User: What is the target, and where does this nanobody sit on it?

Target sequence: MKANLSWDGKMGFTATGDSGHAIKMDVSAEAGGSDSGVRPLELLLHALGGCSGADVASILRKMQQKVEKFSIELDGTRAEEHPKRITQVHMIFRVAGHDIDPERVRHAVELSLTKYCSVAASLNATITHEVIVE

Starting nanobody: QVKLQQSGGGLVQPGGSLRLSCAASESISRFAFLGWYRQAPGNQRELVATILDDGIINYADSVKGRFTISRDNAKNTVYLQMNNLEPGDTAVYYCNLDELLFAVGNKEYWGQGTQVTVSS

A model of the two together, with the target as the first chain:
Amino acid sequence: MKANLSWDGKMGFTATGDSGHAIKMDVSAEAGGSDSGVRPLELLLHALGGCSGADVASILRKMQQKVEKFSIELDGTRAEEHPKRITQVHMIFRVAGHDIDPERVRHAVELSLTKYCSVAASLNATITHEVIVE
Amino acid sequence: QVKLQQSGGGLVQPGGSLRLSCAASESISRFAFLGWYRQAPGNQRELVATILDDGIINYADSVKGRFTISRDNAKNTVYLQMNNLEPGDTAVYYCNLDELLFAVGNKEYWGQGTQVTVSS
Repeated sequence: MKANLSWDGKMGFTATGDSGHAIKMDVSAEAGGSDSGVRPLELLLHALGGCSGADVASILRKMQQKVEKFSIELDGTRAEEHPKRITQVHMIFRVAGHDIDPERVRHAVELSLTKYCSVAASLNATITHEVIVE
Repeated sequence: QVKLQQSGGGLVQPGGSLRLSCAASESISRFAFLGWYRQAPGNQRELVATILDDGIINYADSVKGRFTISRDNAKNTVYLQMNNLEPGDTAVYYCNLDELLFAVGNKEYWGQGTQVTVSS
């Protein structure tokens, strides 16, 4: 898989990958950027949530769970020492719908995070989770 | 590219039994889901049964207690044992194998379809 980043002349970049979809990254105006895009470290959380979320959505559909709402909250804890990497991510999976079985939702999340989510496997961070069925 | 070859099916009387088979050209242990769907004329395709790779099984309510999904990893084959067949089970049955690789664009693989007809 490949990606290409194009510099905007300040501190921002437009990134494209094999999918052909673009994403803009930037920093705050105080840091010398244009505040015109997501922060690079945020993309790790976005990627983790998006990857595991797609797994969970697919698993729940194949388990015939009638999901009407689905969201994921992520909270990343950073190390105090440089490079201040994300050391832990806590994830909250919220699912609502008709006759949702919480055990099936928990199973879907565990199967994704331990086996199928390539992003989770690629991060050097401890990932914890909880499931809330509303 | 994975190829799925289905066999089994046919015409049976109500109360009869059939066993569907779906042989894969690659190891079935690499897939997150192994499953069977069916489609009657004029209807949308519906899920019948699935096995997750950790062994958890789901059945549609309409077939619980009558159908049994199973796998034989040595033969790279998924089975659907259908007992106590009813006219409402008449459909084309499709096997489906899914890798669950959404980070890079997932692929599902489908068999060619097998007709099951339950008549009086």

Expert: The target is a putative redox protein from Bacillota. Its largely helical site includes Asp55, Ile59, Lys62 and Met63 in one stretch, and Arg104, His107, Lys115 and Tyr116 in another. Numbering is sequential along each chain, with no antibody scheme. All structures and outcomes here are computed predictions, unverified by measurement. Each mutant is built on and compared with the baseline, the best design so far.

User: The binder's Asn96 hydrogen-bonds to target Lys62, Glu108 forms a salt bridge with it, and Leu100 rests against target Ile59 and Tyr116. Does N96K/L100V/E108V tend to improve or spoil binding?

Expert: It is predicted to spoil it badly, leaving no reliable pose. Removing two partners of Lys62 while adding a positive charge nearby may be responsible, though the substitutions cannot be separated.

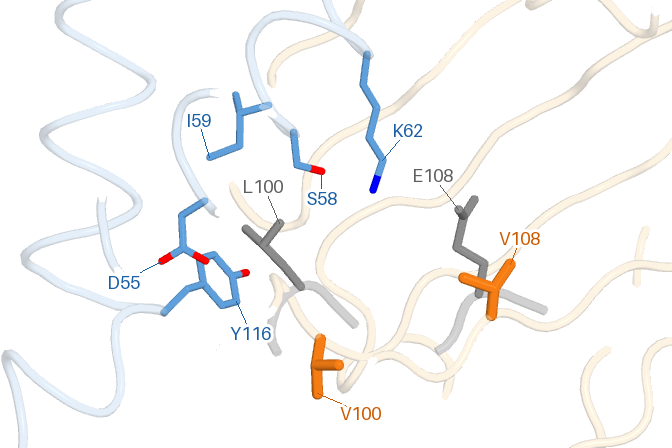
L100V and E108V near target Ile59, Lys62 and Tyr116, with old side chains gray, new ones orange and target residues blue. Dashes in these pictures mark polar contacts in a single prediction; the description keeps to bonds found in a majority of the models.

User: Phe102 in CDR3 lies against target Ala54, Asp55 and Ser58. Where does F102H stand relative to the baseline?

Expert: Level with it in the predictions, so phenylalanine stays. Histidine touches the same residues, suggesting that either ring serves.

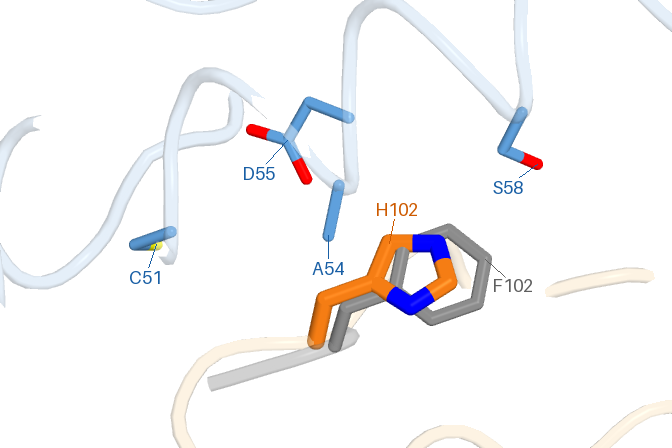
F102H beside target Ala54, Asp55 and Ser58.

User: Is F102S, which removes that ring, going to bind worse?

Expert: No, it is predicted to bind better and becomes the baseline. Serine still touches target Ala54 and hydrogen-bonds to Asp55, whose carboxylate plausibly suits a small hydroxyl partner.

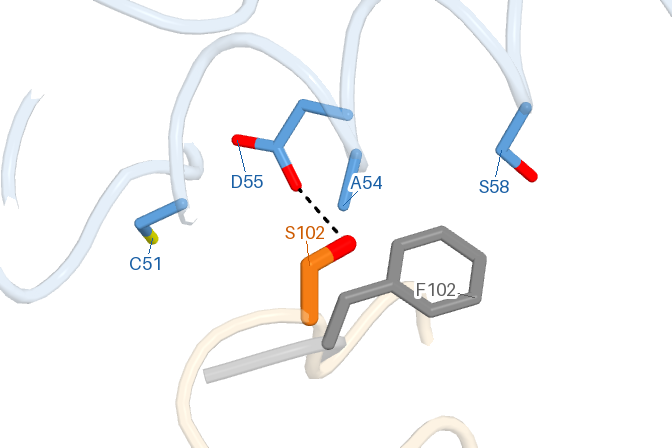
F102S beside target Ala54 and Asp55.

User: Phe33 in CDR1 contacts target Ile59 and Lys62. Is the F33A mutant a better binder than the baseline?

Expert: Yes, it is the better predicted binder, and F33A is carried forward with F102S. Alanine keeps only the Lys62 contact, so the ring may have been crowding this helix.

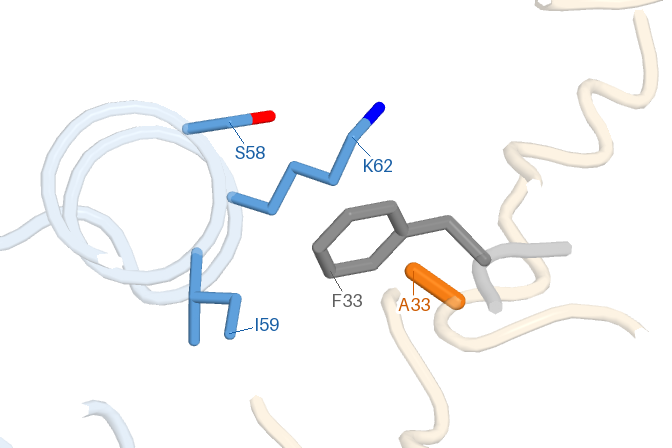
F33A facing target Ile59 and Lys62.

User: Asp53 in CDR2 has a salt bridge to target Lys115 and a hydrogen bond to Tyr116. Does D53Y improve or spoil binding?

Expert: It spoils predicted binding. Tyrosine leans on target Leu111 and Lys115, and hydrogen bonds appear elsewhere, but these apparently cannot replace the aspartate's polar pairing.

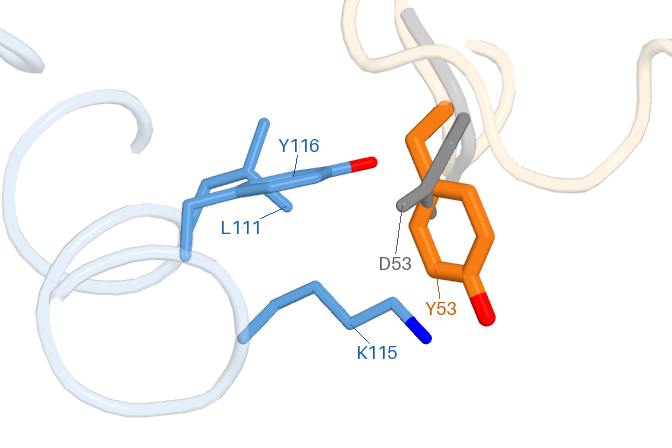
D53Y among target Leu111, Lys115 and Tyr116.

User: Ala32 in CDR1 touches target Tyr116. Where does A32R stand?

Expert: Behind the baseline, as modelled. Arginine adds a hydrogen bond to the Tyr116 backbone, but binder Asn58 loses its bond to target Arg104, and binder Leu100 leaves target Ile59 and Tyr116. Those losses may outweigh the gain.

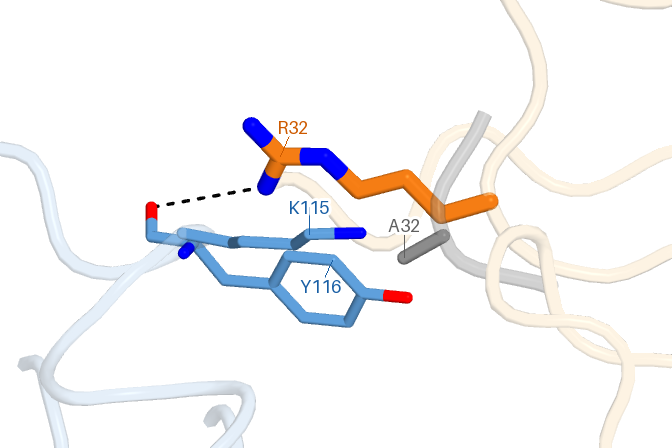
A32R beside target Lys115 and Tyr116.

User: Is A32F, at the same alanine, going to bind worse?

Expert: Yes, far worse by prediction. The ring reaches target Ile59, Lys62, Leu111 and Tyr116, while binder Thr50 loses its packing against Lys62. Despite touching more, it may wedge its neighbors out of place.

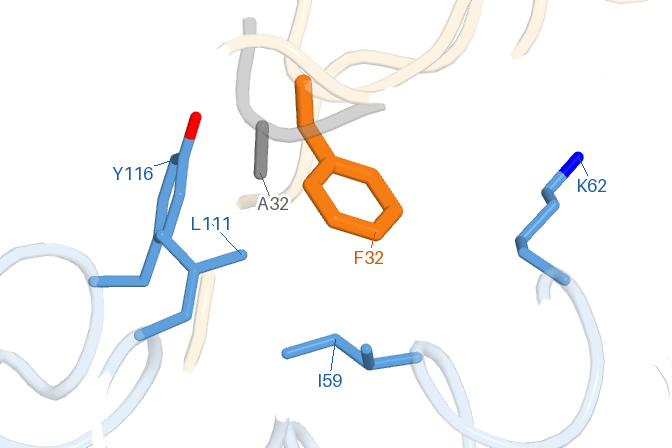
A32F among target Ile59, Lys62, Leu111 and Tyr116.

User: Returning to binder Asp53, the partner of target Lys115 and Tyr116, does D53V make a better binder?

Expert: No, a poorer one is expected. Valine touches Tyr116 but forms neither the salt bridge nor the hydrogen bond, again suggesting that the carboxylate matters.

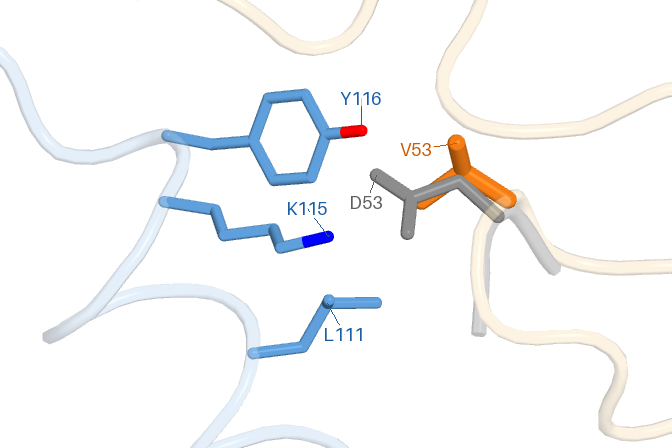
D53V near target Lys115 and Tyr116.

User: Binder Arg30 grazes target Tyr116, Leu52 contacts target Ile59 and Met63, and Val104 meets target Met1. Does R30T/L52M/V104Y help or hurt?

Expert: It hurts predicted binding greatly. Thr30 makes no lasting contact, while Met52 and Tyr104 keep the same partners. The contacts do not explain so large a drop.

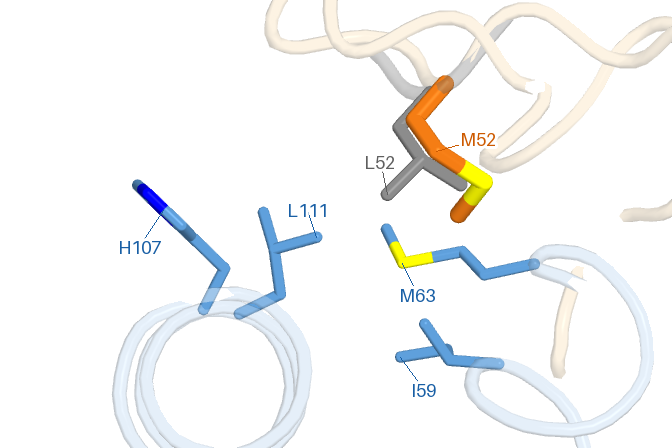
L52M near target Ile59 and Met63.

User: Leu100 in CDR3 sits against target Ile59 and Tyr116. Where does L100V alone stand?

Expert: Behind the baseline in predicted binding. Valine keeps Ile59 but trades Tyr116 for target Asp55, probably a poorer neighbor for a hydrophobic side chain.

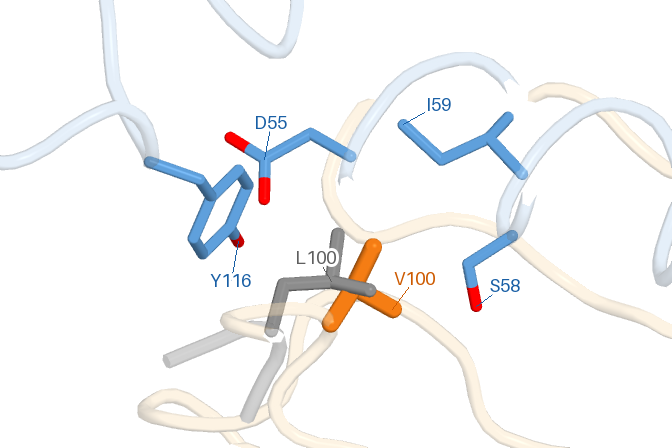
L100V with target Asp55, Ile59 and Tyr116.

User: Binder Ser29 brushes target Lys115 and Tyr116, and Ala32 touches that tyrosine. Asn58 in CDR2 contacts target Met63 and hydrogen-bonds to Gln64 and Arg104. Will S29A/A32E/N58H bind worse?

Expert: Yes, much worse in the predictions. Ala29 has no stable contact, Glu32 meets target Ile59 and Tyr116, and His58 keeps Met63 and Gln64 but loses Arg104. A charge against hydrophobic Ile59 is one possible cost.

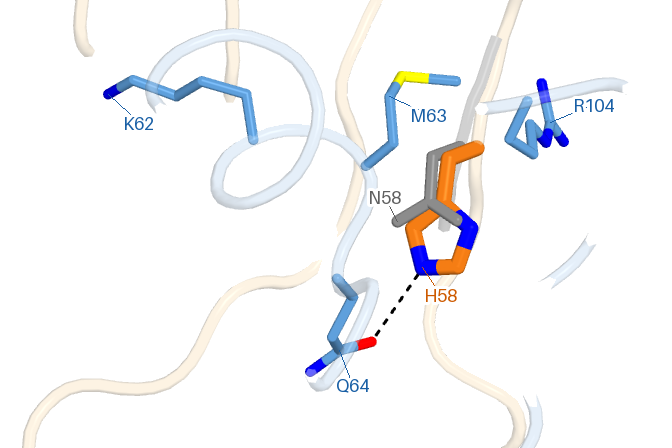
N58H near target Met63, Gln64 and Arg104.

User: The binder's Phe31 backbone, Asp54 and Asn96 hydrogen-bond to target Tyr116, His107 and Lys62, respectively. Is F31I/D54N/N96R a better binder?

Expert: No, it is predicted to be far poorer and cannot be placed with confidence. As with N96K, a positive charge may repel Lys62, but neither substitution appears alone.

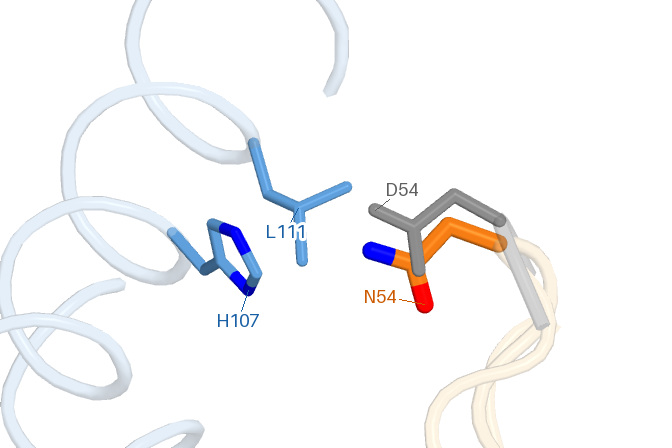
D54N beside target His107 and Leu111.

User: Binder Leu52 and Leu100 both touch target Ile59, while binder Asp53 pairs with target Lys115. Does L52Y/D53M/L100F improve or spoil binding?

Expert: It is expected to spoil it severely. No dependable pose emerges, so crowding by the rings and loss of the salt bridge are only plausible explanations.

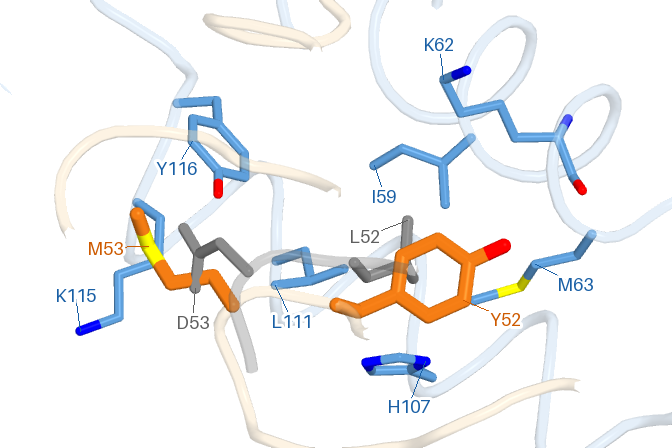
L52Y and D53M near target Ile59, Met63, Lys115 and Tyr116.

User: A32Y/L52V/N58W changes the binder's contacts with target Tyr116 (Ala32), Ile59 and Met63 (Leu52), and Met63, Gln64 and Arg104 (Asn58). Where does it stand?

Expert: Far behind the baseline, as computed. Tyr32 reaches target Ile59, Lys62 and Tyr116 and bonds to the Ser58 backbone. Val52 keeps only Met63, and Trp58 only Gln64. Binder Leu47 and Thr50 lose their hold on Lys62, perhaps displaced by the added bulk.

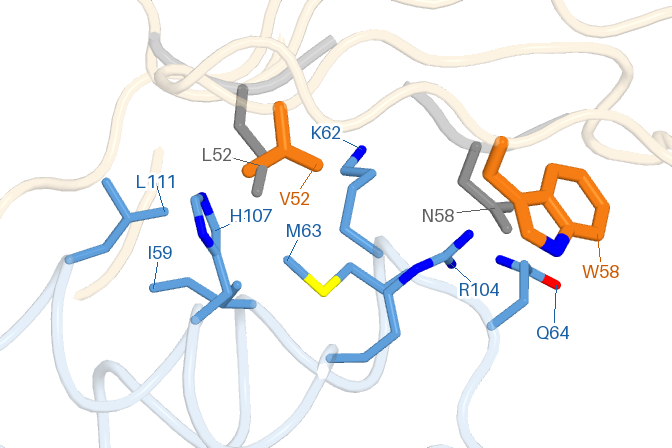
N58W and L52V near target Ile59, Met63, Gln64 and Arg104.

User: Binder Ala32 touches target Tyr116, Asn58 bonds to target Gln64 and Arg104, and Ser102 bonds to target Asp55. Will A32R/N58G/S102F bind worse?

Expert: No, it is predicted to bind far better and becomes the baseline. Arg32 packs against and hydrogen-bonds with Tyr116, Gly58 only skims target Met63 and Arg104, and Phe102 returns to target Ala54, Asp55 and Ser58. Binder Leu47, Thr50 and Asp54 gain contacts with target Gln64, Met63 and Leu111, respectively, although binder Tyr37 and Asn96 lose their bonds to target Lys62.

A32R alone is unfavorable and S102F undoes an earlier gain, so context seems to matter. Glycine may let the surfaces settle differently, but no single substitution can take the credit.

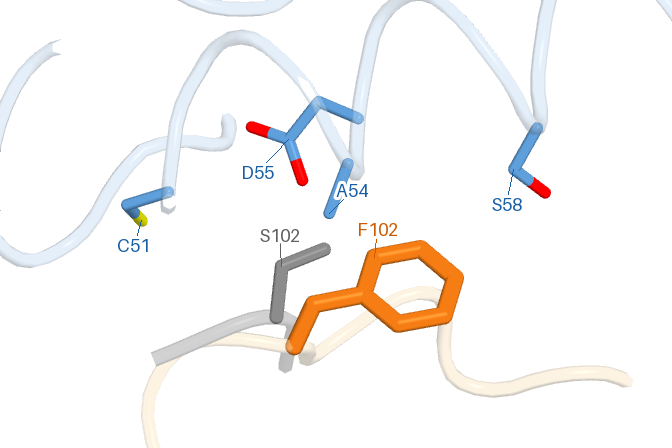
S102F beside target Ala54, Asp55 and Ser58.

User: With binder Gly58 hardly reaching target Met63 and Arg104, does G58F make a better binder?

Expert: No, a poorer one by prediction. The ring rests on both, but binder Thr50 and Leu52 lose Met63, and Arg32 loses a backbone bond to target Tyr116. The binder's Lys64 also nears the like-charged Arg104. Filling this space may shift the whole fit.

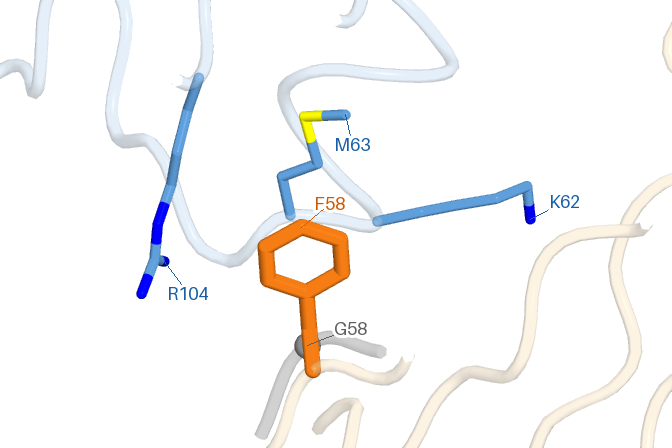
G58F near target Met63 and Arg104.

User: Ile57 in CDR2 hydrogen-bonds to target Arg104 through its backbone. Does I57E improve or spoil binding?

Expert: It seems to do neither in the predictions, so isoleucine stays. Glutamate keeps the bond, presumably because it needs no particular side chain.

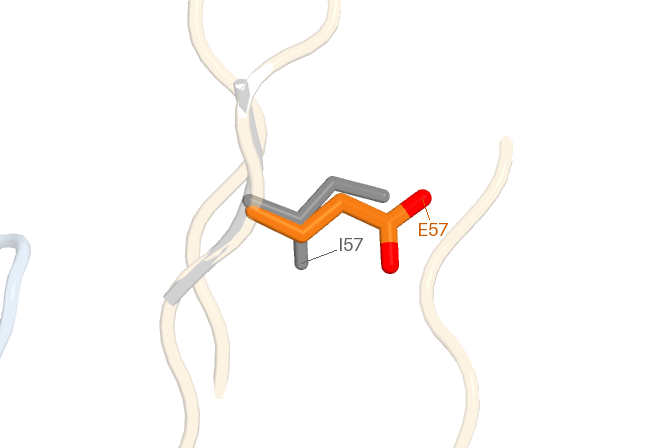
I57E, with no target residue close enough to be drawn.

User: Binder Thr50 contacts target Lys62 and Met63, bonding to the lysine's backbone. Ile57 has its Arg104 bond, and Ala103 grazes target Cys51 and Ser118. Where does T50R/I57V/A103V stand?

Expert: Far behind the baseline in predicted binding, without a trustworthy pose. A long, positive arginine beside Lys62 is a likely cause, though the other substitutions may contribute.

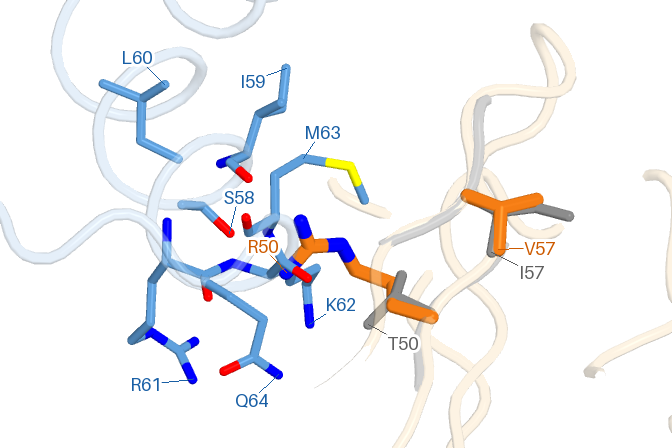
T50R and I57V laid onto the earlier design's pose, near target Lys62, Met63 and Gln64.

User: Which design is best overall, and what does this target want from a binder?

Expert: The best carries A32R/F33A/N58G and is predicted to bind far better than the start, with a confidently modelled interface.

Final sequence: QVKLQQSGGGLVQPGGSLRLSCAASESISRFRALGWYRQAPGNQRELVATILDDGIIGYADSVKGRFTISRDNAKNTVYLQMNNLEPGDTAVYYCNLDELLFAVGNKEYWGQGTQVTVSS

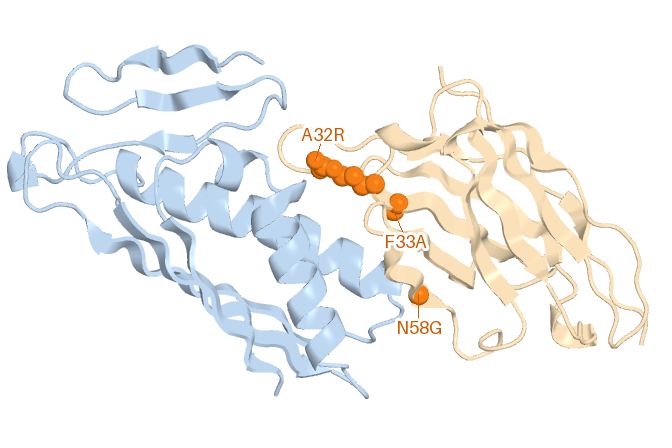
The final complex, with the target pale blue, the binder pale orange and side chains that differ from the start as orange spheres.

The predictions favor acidic partners for the target's lysines: binder Asp53 for Lys115, where both single replacements do worse, and Asp98 for Lys62, though that position is never varied. Binder Asp54 bonds to target His107, while binder Leu47, Thr50, Leu52 and Leu100 gather around target Lys62 and Met63. At binder position 100, leucine is preferred to valine.

They also favor small residues at binder positions 33 and 58, with Arg32 against target Tyr116 succeeding only in the combination that includes Gly58. Position 102 accepts a ring or serine, and position 57 works through its backbone.

The predictions argue against aromatic rings at binder positions 32 and 58 and, less certainly, against positive charges at 50 or 96, near target Lys62. Extra contacts from a larger side chain are a poor guide here, because they often come at the expense of existing ones.